# A minibinder interface on a Nostoc DUF3368 protein

The binder covered a largely helical surface of a DUF3368 domain-containing protein from Nostoc, where a hydrophobic patch lay beside polar and charged side chains. Nothing was measured in a laboratory: all structures and outcomes came from computational prediction.

Target sequence, possibly one domain of the protein: MQIVLNSSPLIFLAKLSYLNQFIEYPDDFYIPQSVAEEISAKSDPASQTIQTLINTGKLQVRTSSLKTLLNSLNQRLGKGESEAIALGIELNADYILLDDSTARREAKRLGLSIKGTLAVIKKL

Starting 64-residue minibinder: MTLEDLLEMFKRHFGEKQLDYFEYLLKNGTEEEIIEFIRTFAVSEDKAEMAEDFVDLVKQYLNQ

A model of the two together, with the target as the first chain:
Amino acid sequence: MQIVLNSSPLIFLAKLSYLNQFIEYPDDFYIPQSVAEEISAKSDPASQTIQTLINTGKLQVRTSSLKTLLNSLNQRLGKGESEAIALGIELNADYILLDDSTARREAKRLGLSIKGTLAVIKKL
Amino acid sequence: MTLEDLLEMFKRHFGEKQLDYFEYLLKNGTEEEIIEFIRTFAVSEDKAEMAEDFVDLVKQYLNQ
């Protein structure tokens, strides 16, 4: 499957040590460029885990070109959430990993499939 | 999965306000009491989905 992750779920999975187990699934995992930039500015253990997964290609970094959609979404959502939704559309993602209620409602309104981090963890 | 994992999951998804009470229920309550409490957070379709996923995780914890 093609899966897009937002910053907050990604960091949470890394913090609780579930990220490496999740990323071993035979899916394609994408993160927005803004998320990768946020991670590169940090040095805690969770950020180091994520950076390693970026460097080895397990997390694939992408930039969205849907400028009009991004501008609209940024009025209600964080930058990472807006970019994850836009990438979900561009990549025809099987789902987007989102936990914020407003972001989840907006993704659903746009016809996207979403999962929360709790749904991921319970299957690990 | 540890108690600390569940507390962090609860805090992130349902807030810190009732975290101490949730911990109390995990230690002193029945499974049914814990599940019923989690379901009080199902105030929207989105929160209902999160609550049911969390119920599944708590059941996994209690059965390990």

Binder helices 1 and 4 met a patch formed by target F12, L16, Y18, L118 and I121, bordered by target S8, K15, D99, S101, R104, K108 and K122. Each candidate was made from, and compared with, the working design, meaning the best so far. All mutations refer to the binder.

## Helix 4 and the interface rim

F41Q/L57I was predicted to bind more tightly and became the working design. Position 41, in helix 3, had no stable target contact as either residue. In helix 4, I57 packed against target L118, I121 and K122 just as leucine had, while binder D5 stopped packing on target Y18. These contacts did not explain the gain, and neither mutation could be credited alone.

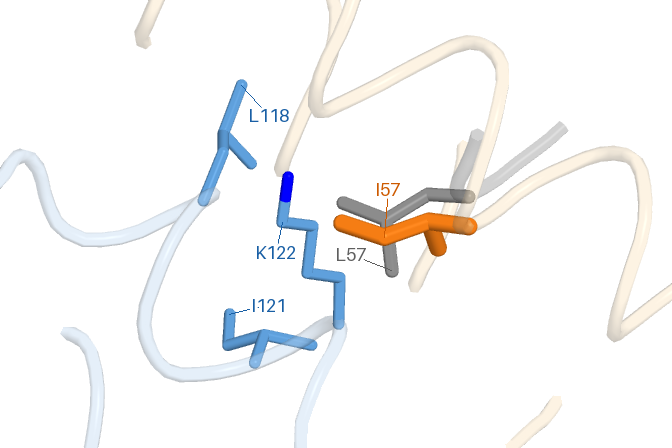
L57I beside target L118, I121 and K122, with the old side chain gray, the new one orange and target residues blue. Each close-up shows one of several predicted models, with close polar atoms joined by dashes; the discussion ignores those that don't recur across predictions.

For D5V/D46S/E49K/I57V, the prediction was much weaker binding, with no reliable binding arrangement. Binder D5 had hydrogen-bonded to target Y18, D46 had paired with target R104, and E49 with target R104 and K108. Removing those acids, placing lysine near basic residues and shortening I57 could each have contributed.

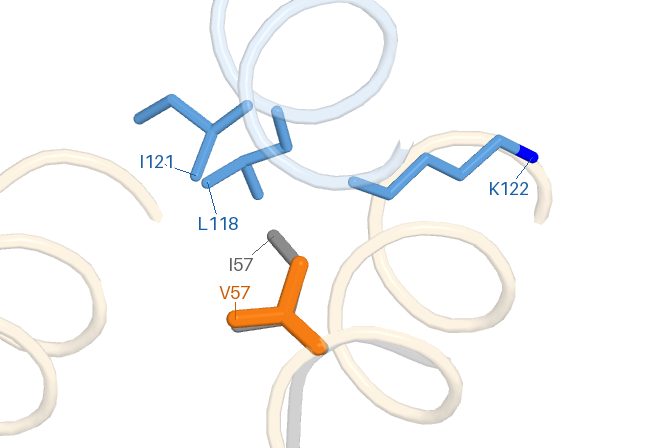
I57V, overlaid on the earlier design's pose, with target L118, I121 and K122.

## Helix 1 and the adjoining face of helix 4

H13M was predicted to bind much more weakly. Methionine packed on target L118 as histidine had, but its helix 1 neighbors lost packing: E8 with target F12, M9 with target Y18 and R12 with target D99. In this setting, the substitution may have disturbed how the helix sat.

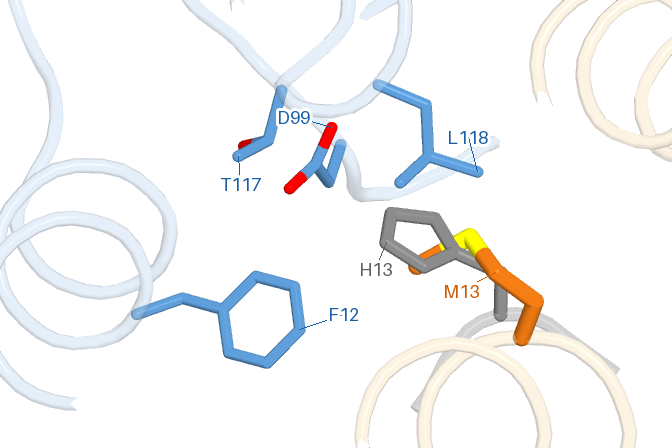
H13M with target F12, D99, T117 and L118.

E8S left predicted binding about the same and was not kept. Serine still touched target F12 but gave up the glutamate's packing on target L16 and its salt bridge with target K15, suggesting that both were dispensable.

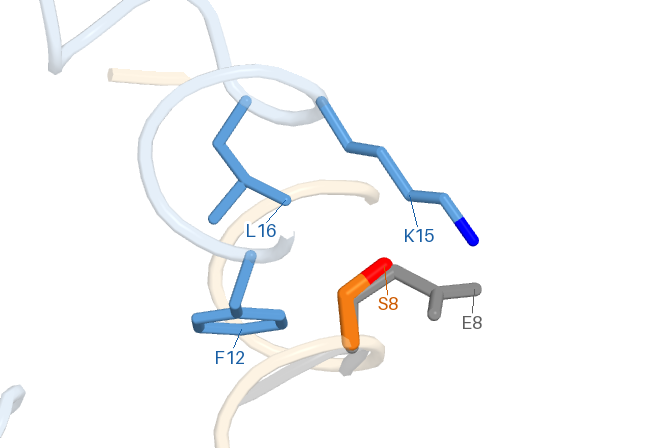
E8S with target F12, K15 and L16.

With R12Q/D53N/F54I/D56A, predicted binding was far weaker and the binder could not be placed with confidence. Binder R12 had hydrogen-bonded to target S8 and paired with target D99, D53 and D56 had formed salt bridges with target K122, and F54 had rested on target L118. Neutralizing charges on both helices was a plausible cause, though no mutation was isolated.

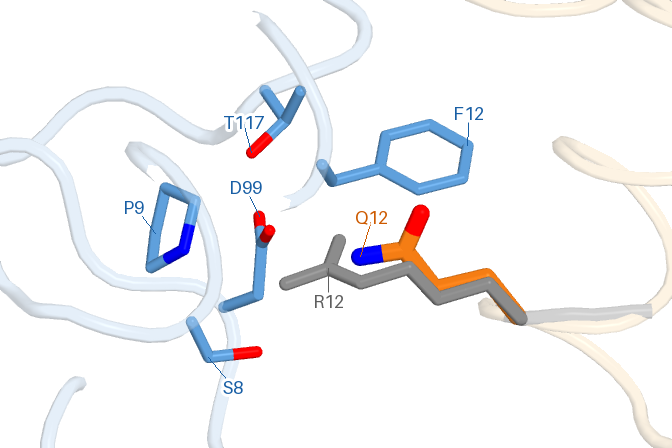
R12Q, superimposed on the earlier design's pose, with target S8, P9, F12, D99 and T117.

## Helix 3 and the site around target D99

E36K was predicted to bind more tightly and was carried forward. Neither residue at this helix 3 position held a lasting contact with the target, so the interface offered no explanation. The charge reversal may have acted within the binder.

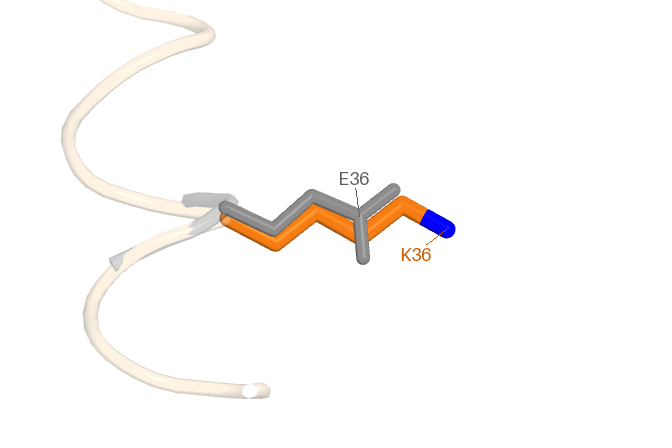
E36K, with no target residue near enough to be drawn.

R12Y/H13M/M50D/F54L gave tighter predicted binding and became the working design. Binder Y12 retained the arginine's hydrogen bonds to the side chain and backbone of target S8, and exchanged the salt bridge with target D99 for a hydrogen bond. Its ring packed against target S8, F12 and D99. Binder M13 reached target T117 as well as L118, and L54 took over the phenylalanine's packing on target L118.

Where M50 had packed on target D99, D50 formed a salt bridge with target R104, despite lying near the like charge of D99. Binder D46 gained a backbone hydrogen bond with target R104, and D53 one to the backbone of target A119, while E49 lost its salt bridges. H13M had been unfavorable alone, so its effect apparently depended on its surroundings.

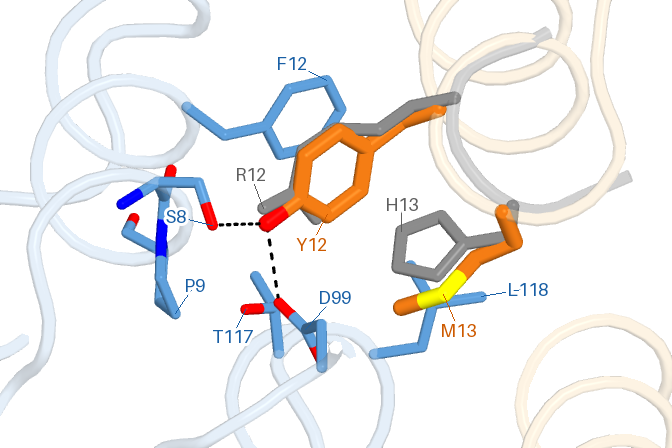
R12Y and H13M with target S8, P9, F12, D99, T117 and L118.

Y12E was predicted to bind more weakly. Glutamate kept packing on target F12 but lost the hydrogen bonds to target S8 and D99, and binder M9 lost target Y18. A regained salt bridge from binder E49 to target K108 did not compensate. An acid probably made a poor partner for target D99, to which tyrosine could donate a hydrogen bond.

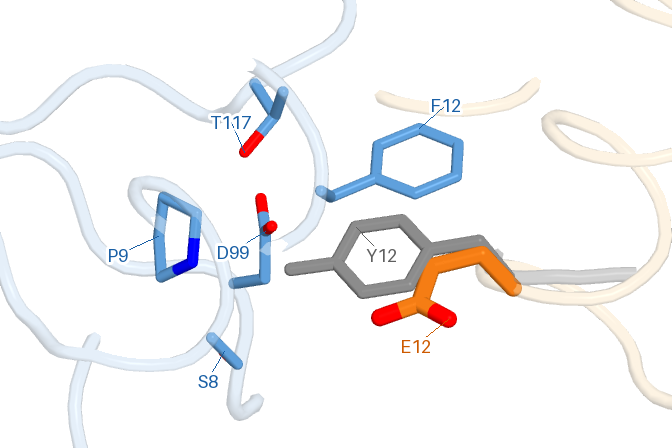
Y12E with target S8, P9, F12, D99 and T117.

## The hydrophobic patch and its borders

E8I/I57R led to much weaker predicted binding and no dependable model of the complex. Binder E8 had packed on target F12 and L16, and I57 on target L118, I121 and K122. Since position 8 had tolerated serine, the likelier cause was arginine, which would bring a positive charge to a hydrophobic site beside a lysine.

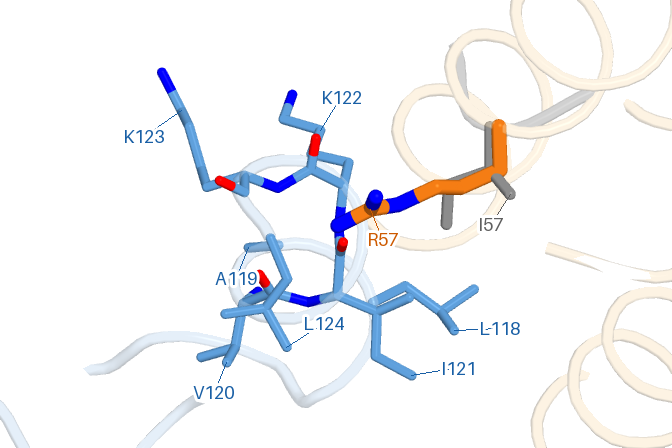
I57R, laid over the earlier design's pose, with target residues L118 through L124.

E8A made no appreciable difference to predicted binding, and glutamate was retained. Alanine preserved the packing on target F12 and L16, again suggesting that this position needed neither length nor charge.

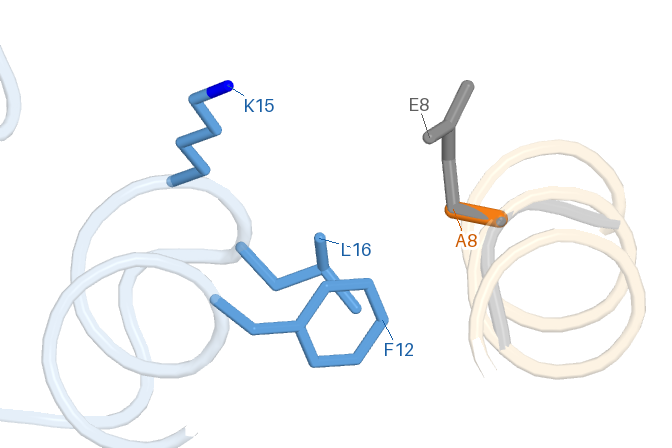
E8A with target F12, K15 and L16.

D50L was predicted to bind far more weakly. Leucine packed on target R104 but could not replace the salt bridge. Binder D46 lost its hydrogen bonds with target S101 and R104, and D53 its bond to target A119. New salt bridges from binder D46 to target K108 and from E49 to target R104 and K108 did not offset this. Aspartate appeared to organize the local polar network, outweighing any repulsion from target D99.

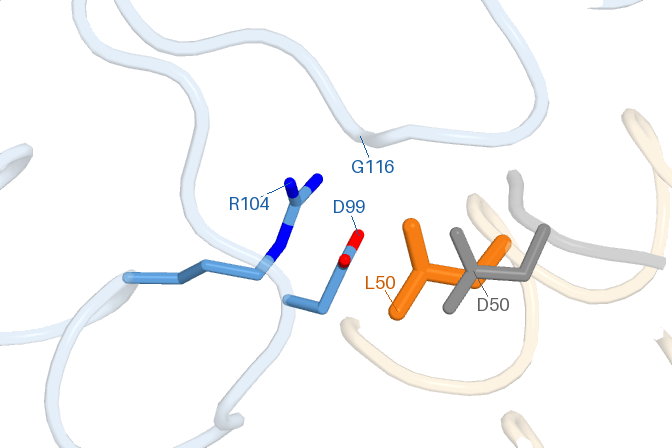
D50L with target D99, R104 and G116.

For M1Y/Y12N/L54P/I57V, binding was predicted to be much weaker, and the binder's placement was uncertain. Binder M1 had only grazed the target, but Y12 had bridged target S8 and D99, and L54 and I57 had covered target L118. Shorter side chains could have undone these contacts, and proline may have disrupted helix 4.

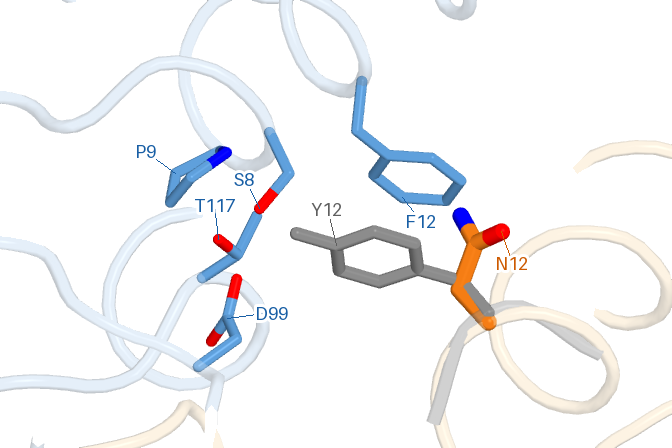
Y12N, overlaid on the earlier design's pose, with target S8, P9, F12, D99 and T117.

D5E/I57T produced far weaker predicted binding. Binder E5 kept the hydrogen bond to target Y18 but not the packing on target L16, and M9 lost contact with both. The smaller, polar T57 left target L118 and I121 and only brushed K122. Reduced hydrophobic coverage was a likely cause, although the mutations were not separated.

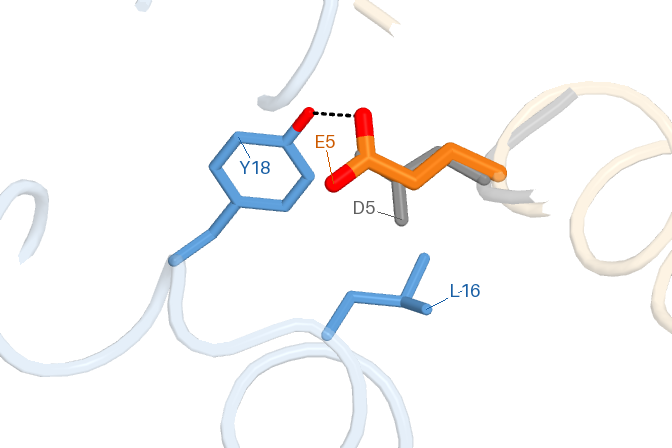
D5E with target L16 and Y18.

## Helix 1 and the N-terminus

Y12L/M13L was predicted to bind more weakly. Binder L12 packed on target F12 and T117 but had no hydroxyl for target S8 and D99, while L13 touched only target L118. Binder D46 also lost its packing and backbone hydrogen bond with target R104. Hydrophobic packing alone seemed a poor substitute for the tyrosine's polar contacts.

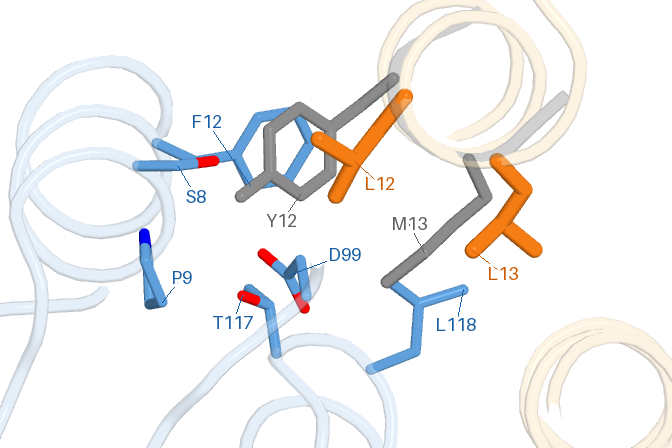
Y12L and M13L with target S8, P9, F12, D99, T117 and L118.

With M13H/L26M, predicted binding weakened. Histidine retained target L118 but lost T117, and binder L54 stopped packing on target L118. Position 26, in helix 2, made no persistent target contact before or after. Methionine may have suited position 13 once Y12, D50 and L54 were present, although an effect of L26M could not be excluded.

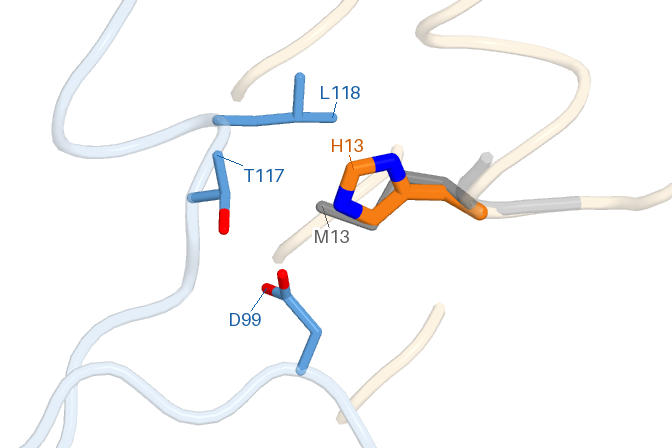
M13H with target D99, T117 and L118.

M1Y was predicted to bind more weakly. Tyrosine packed on target Y18 and I121, which the terminal methionine had hardly reached. However, binder I57 lost target I121, and Q60 lost its hydrogen bond to the backbone of target K122. The ring may have crowded the end of helix 4.

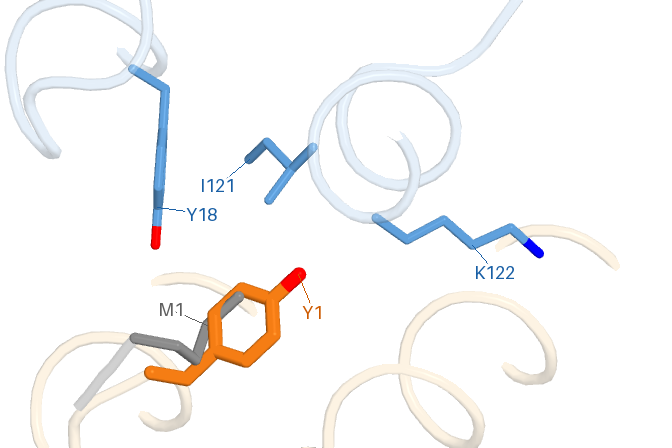
M1Y with target Y18, I121 and K122.

## What the predictions favored on this surface

The best design carried R12Y/H13M/E36K/F41Q/M50D/F54L/L57I. Its interface was modelled with confidence, and it was predicted to bind far more tightly than the starting design.

Final sequence: MTLEDLLEMFKYMFGEKQLDYFEYLLKNGTEEEIIKFIRTQAVSEDKAEDAEDLVDIVKQYLNQ

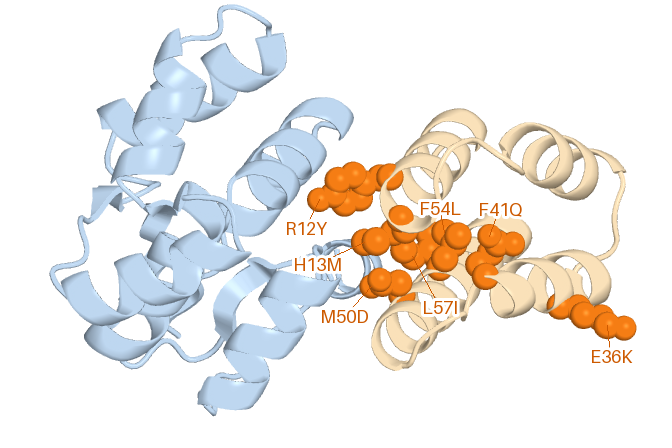
The final complex, with the target pale blue, the binder pale orange and side chains that differ from the start shown as orange spheres.

The predictions favored nonpolar side chains over the patch around target L118. Binder M9 spanned target F12, L16, Y18, L118 and I121, supported by M13, L54 and I57, with M13 favored only in the context of the other mutations. At binder position 12, tyrosine combined packing on target F12 with hydrogen bonds to target S8 and D99, and was preferred to glutamate.

At the basic rim, the predictions favored acids: binder D46 and D50 facing target R104, and D53 and D56 facing target K122. Only D50 among these was tested alone. Binder D5 and Q60 supplied hydrogen bonds at the edges, and position 8 tolerated serine or alanine. E36K helped from outside the interface for reasons that remained unclear.

The predictions disfavored leucine at binder position 50, a bulky ring at position 1, and combinations that stripped the rim acids, put proline in helix 4, or made position 57 smaller, polar or charged.